# Fitting a minibinder to a helical face of cytochrome c

This site on cytochrome c from Pseudomonadota posed a problem of mixed chemistry. Its hydrophobic side chains lay among acids, a lysine, histidines and other polar groups, so a binder had to cover greasy patches while leaving their neighbours access to water or a suitable partner.

Target sequence: MDMSMPMPMRTDPAGPMKDSRQLVRYPEPMRIHTLANMRDHLATLAQIQEALAHGAFDQASSLAEERLGMSSLQMHGAHELAMYMPKGMQEAGTAMHHTASQFAIVAKDASVTGDLKPVLASLAKLNQTCVACHATYRLH

Starting binder, 64 residues: MEKVKREIRELLAQLGKLDPRFAKHAKKVSNKLFAYPGILESGLEWWKGQLQKRLAKAKRAAAQ

All structures and effects on binding were computed, and none was measured. Each mutant was built from, and compared with, the parent sequence, meaning the best design up to that point. Edited positions always refer to the binder.

## The loop and the charged end of helix 3

The first mutant combined Y to R at position 36 with K to R at position 57. In the binder's loop, Y36 had rested against target L73 and Q74 and hydrogen-bonded to the backbone of H79, while K57 of helix 3 had only grazed target D109. The mutant ranked far lower. It could not be placed reliably on the target, and neither edit could be singled out as the cause.

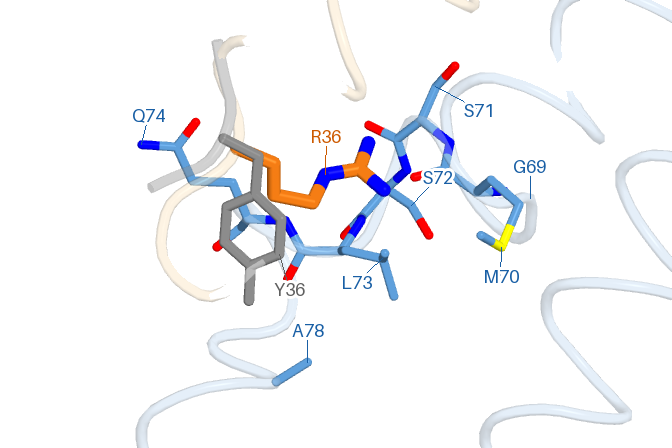
Y to R at position 36, overlaid on the earlier pose, with the old side chain gray, the new one orange and target residues, including L73 and Q74, blue. In every panel, a dashed line is a polar contact in that particular model; only those that persist from model to model count as bonds in the text.

R to K at position 54 altered a residue that formed a salt bridge with target D109. Predicted affinity decreased sharply, and no dependable pose emerged. Since the charge was retained, the longer reach of arginine or its forked hydrogen-bonding group probably mattered.

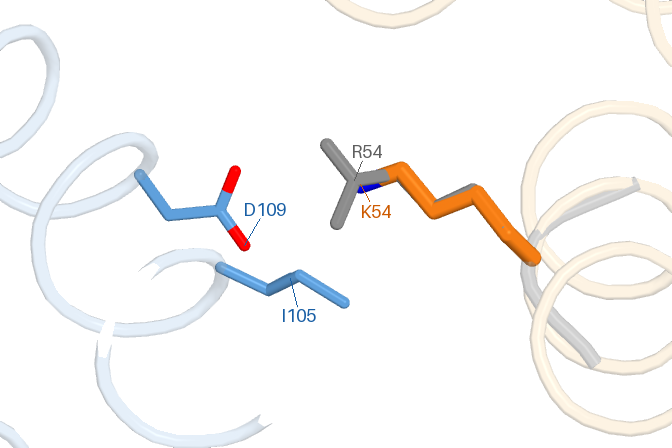
R to K at position 54, overlaid on the earlier pose beside target I105 and D109.

K to E at position 53 reversed the charge of a neighbour with no lasting target contact. The mutant ranked higher and became the parent sequence. The glutamate made no steady contact either, so contacts did not explain the gain, though it may have eased repulsion within the very basic helix 3.

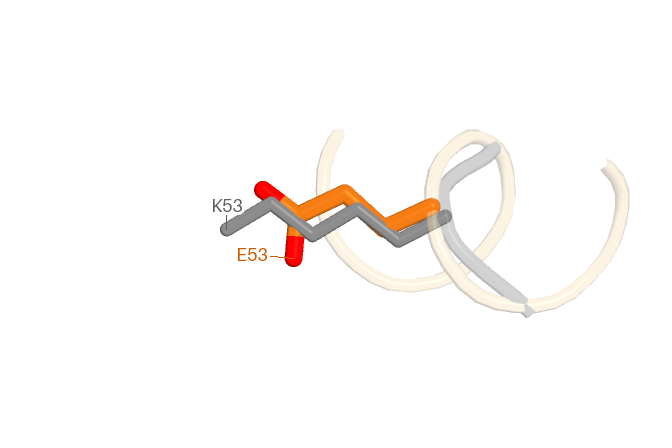
K to E at position 53, with no target residue near enough to draw.

## The loop and helix 2

Y to F at position 36 removed the hydroxyl from the tyrosine that bonded to the backbone of target H79. The modelled interface deteriorated. The ring lay against target L73, Q74 and H79, and binder R21 picked up target K108, but the hydrogen bond was gone. A polar link to this patch seemed to be worth more than packing alone.

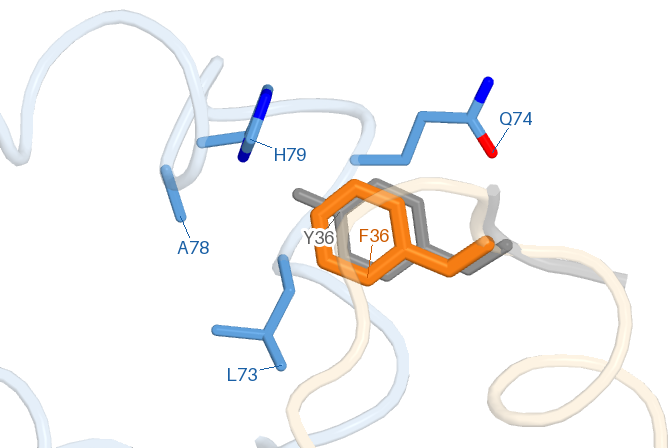
Y to F at position 36, near target L73, Q74 and H79.

On helix 2, L to M at position 33 changed a side chain that leaned on target M70. This mutant was far inferior by the score. The methionine still met M70, while binder R21 lost its packing against target V112. These small shifts hardly accounted for the drop; perhaps the branched, less flexible leucine seated the helix better.

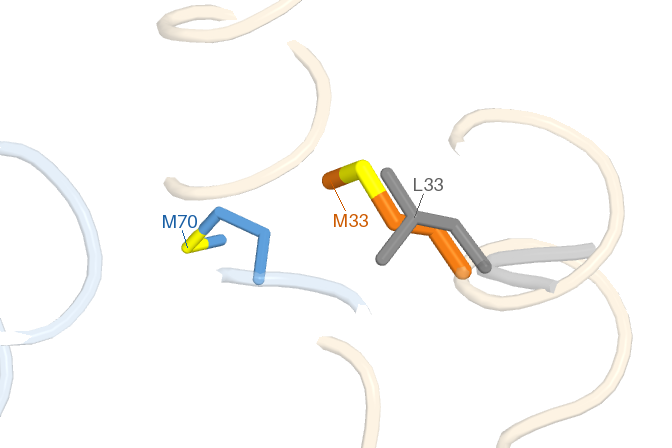
L to M at position 33, beside target M70.

The next mutant paired F to M at position 22 with S to T at position 30. The phenylalanine had touched target I105, and the serine had no regular partner. Predicted affinity increased, and both edits were carried forward. Binder M22 reached target K108 as well as I105, the threonine stayed out of steady contact, and binder K57 gained a salt bridge to target D109. A flexible methionine may have followed the surface better, but the edits were never separated.

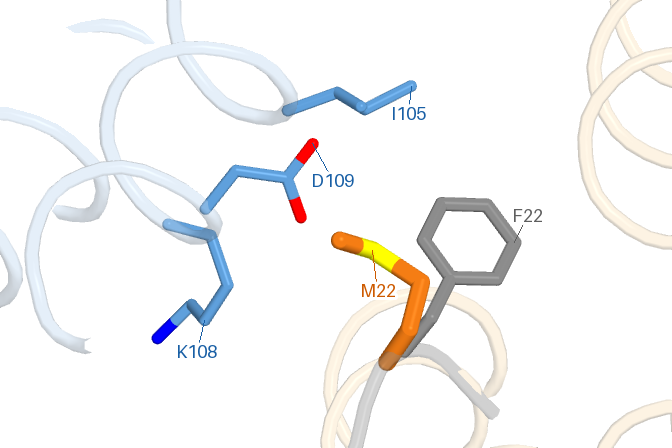
F to M at position 22, with target I105, K108 and D109.

## Helix 3 and the contacts on either side

Y to F at position 36 was then combined with W to F at position 46. The tyrosine had its usual partners, target L73, Q74 and H79; the tryptophan had covered target M70, H98, S101 and Q102 and hydrogen-bonded to H98. The modelled interface deteriorated greatly. Both residues' hydrogen bonds and the S101 contact disappeared, although binder W47 and Q50 gained packing on target I105 and Q102, respectively. The lost polar links were a plausible cause, with the share of each edit uncertain.

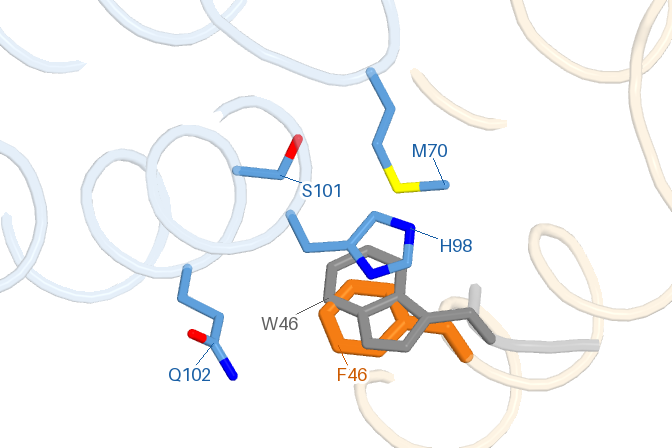
W to F at position 46, facing target M70, H98, S101 and Q102.

R to A at position 54 cut back the arginine paired with target D109. The result ranked far below the parent sequence. Alanine held no contact, and binder D19 now sat close to D109, suggesting that an attraction had given way to repulsion between acids.

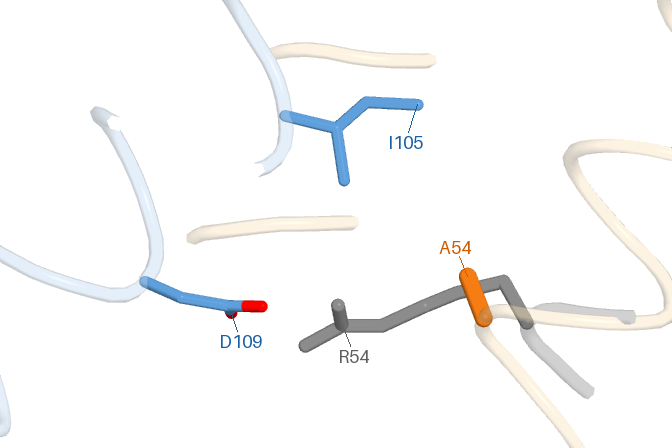
R to A at position 54, near target I105 and D109.

Another mutant carried M to K at position 22 and W to E at position 46. The methionine had lain against target I105 and K108, and the tryptophan across the target patch around H98. Predicted affinity decreased steeply, leaving no trustworthy pose. Burying charges at these packing positions was probably costly, though neither edit was tested alone.

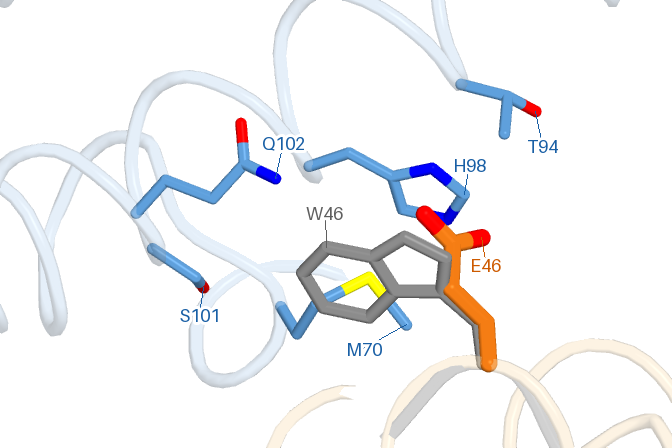
W to E at position 46, overlaid on the earlier pose near target M70, H98 and Q102.

## The target edge from S71 to H79

Y to D at position 36 put a short acid in place of the ring that contacted target L73, Q74 and the H79 backbone. The modelled interface improved greatly, and this mutant became the parent sequence. The aspartate gave up L73 and Q74 but touched and hydrogen-bonded to H79, while binder W47 gained target I105. Together with the phenylalanine result, this suggested that a hydrogen bond to H79 mattered more than aromatic bulk; a carboxylate is a natural partner for histidine.

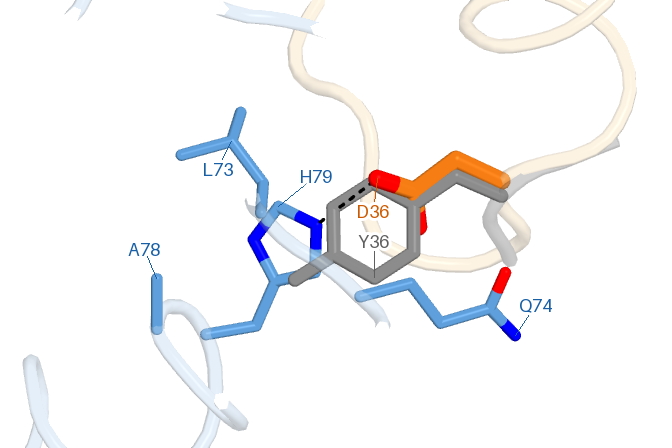
Y to D at position 36, with target L73, Q74 and H79.

K to R at position 32 exchanged basic side chains against target S71. The ranking was essentially unchanged, and the parent sequence was kept. Arginine made the same contact and apparently added nothing.

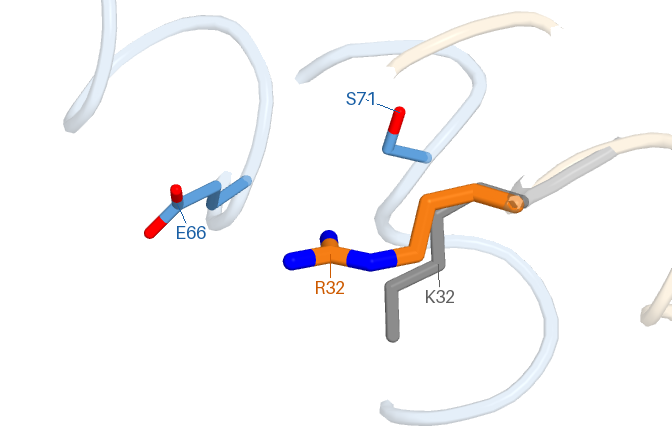
K to R at position 32, near target E66 and S71.

## The target-facing side of helix 3

W to M at position 46 replaced the ring spanning target M70, H98, S101 and Q102 with a flexible chain. The mutant was inferior by the score. Methionine touched only target T94 and H98, without a hydrogen bond, and binder R21 slipped off target V112. New contacts from binder D36, Q50 and R54 did not compensate, which implied that hydrophobicity alone could not replace the indole.

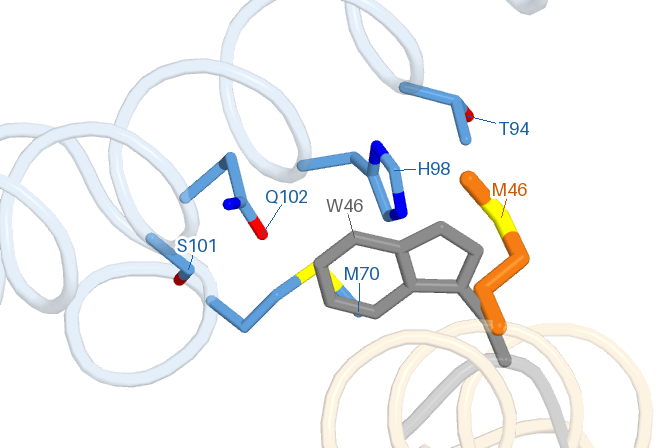
W to M at position 46, among target M70, T94, H98 and Q102.

Q to R at position 50 came together with R to N at position 54. The glutamine had hydrogen-bonded to target Q102, and the original arginine had bridged to target D109. This pair ranked much lower and yielded no credible pose. The result matched the other replacements of binder R54, although the edit at position 50 could have contributed.

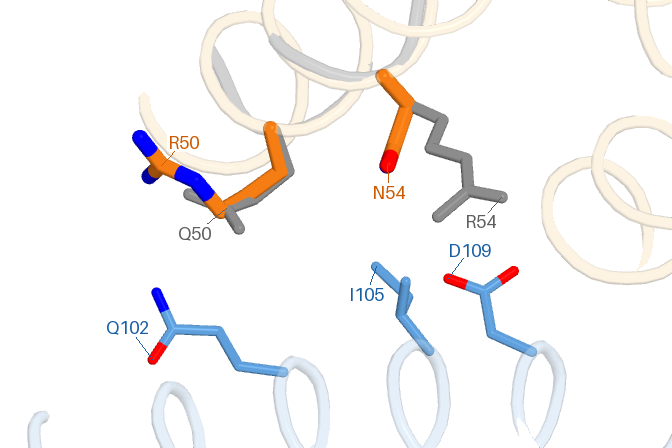
Q to R at position 50 and R to N at position 54, overlaid on the earlier pose by target Q102, I105 and D109.

G to V at position 43 added a side chain where glycine had just brushed target M70. Predicted affinity decreased. Valine contacted target M70 and L73, and binder D36 reached target Q74, so lost contacts were not the explanation. The beta branch of valine may have fitted poorly in this helix.

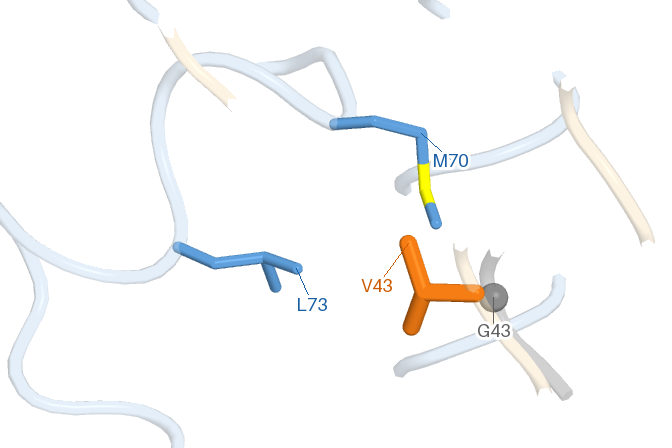
G to V at position 43, beside target M70 and L73.

G to E at position 43 replaced the same glycine at the fringe of target M70. The mutant ranked about level with the parent sequence and was not adopted. Glutamate also met target M70 and L73, and binder D36 again reached target Q74, but packing was lost at target H79, I105 and V112. The gains and losses may have cancelled.

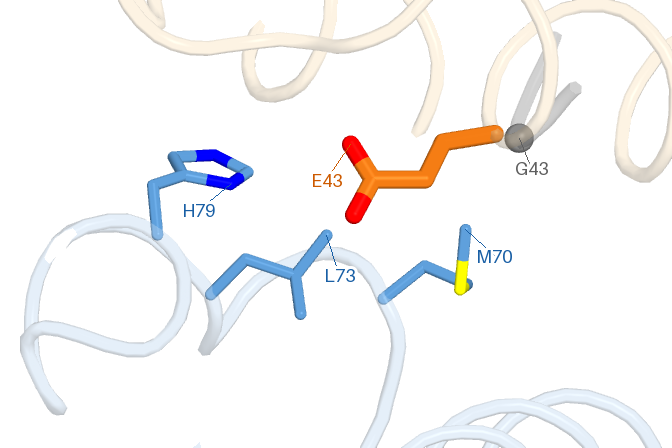
G to E at position 43, with target M70, L73 and H79.

## The target patches around D58 and H98

R to Q at position 21 was joined by M to N at position 22. The arginine had formed a salt bridge with target D58, hydrogen-bonded to S111 and the K108 backbone, and touched V112; the methionine had covered target I105 and K108. By the score, the mutant was far inferior. No reliable pose was found, plausibly because a charged anchor and its hydrophobic neighbour were removed together.

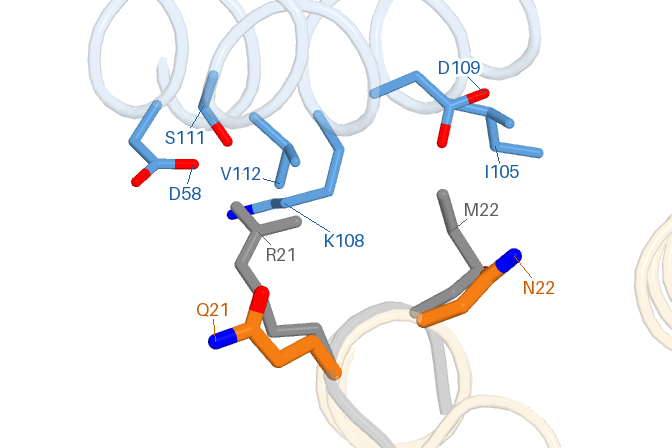
R to Q at position 21 and M to N at position 22, overlaid on the earlier pose near target D58, I105, K108 and S111.

W to N at position 46 substituted a small amide for the ring on target M70, H98, S101 and Q102. Predicted affinity decreased greatly. The binder adopted a different pose, with the asparagine touching target A82 and hydrogen-bonding to Q90. The tryptophan therefore seemed to help locate the whole binder.

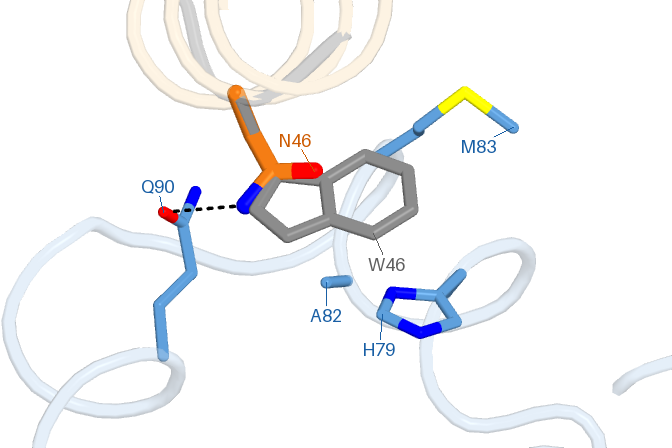
W to N at position 46, with the old binder overlaid on the new pose near target A82 and Q90.

## The whole interface

The best design came from Y to D at position 36 and ranked far above the start. It also carried K to E at position 53, F to M at position 22 and S to T at position 30, and its interface was predicted with confidence.

Final sequence: MEKVKREIRELLAQLGKLDPRMAKHAKKVTNKLFADPGILESGLEWWKGQLQERLAKAKRAAAQ

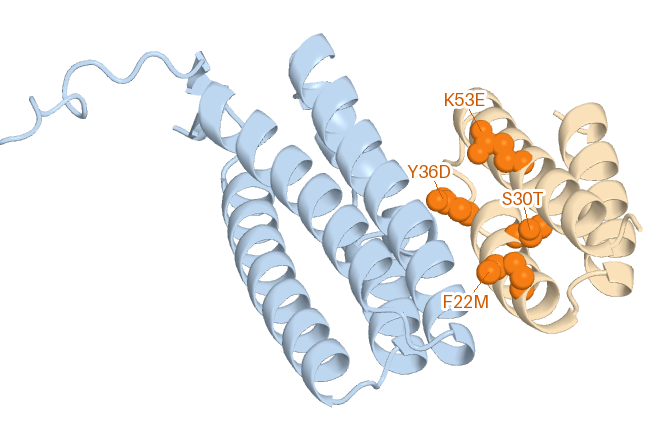
The final complex, with the target pale blue, the binder pale orange and side chains that differ from the start as orange spheres.

The predictions favored a binder with tryptophan at position 46 over target M70 and H98, arginine at 54 against target D109, and leucine at 33 on target M70. In the loop they preferred a small hydrogen-bonding acid at 36, facing target H79, which also bonded to the backbone of binder G38. Arginine at 21 by target D58 and methionine at 22 on target I105 looked valuable too, although only paired edits tested them.

They disfavored replacing binder W46, R54 or L33, even with similar residues, as well as a ring without a hydrogen-bonding group at 36 or valine at 43. Extra contacts did not reliably raise predicted affinity, and the preferred design combined well-shaped hydrophobic side chains with specific polar partners for the target's acids and histidines.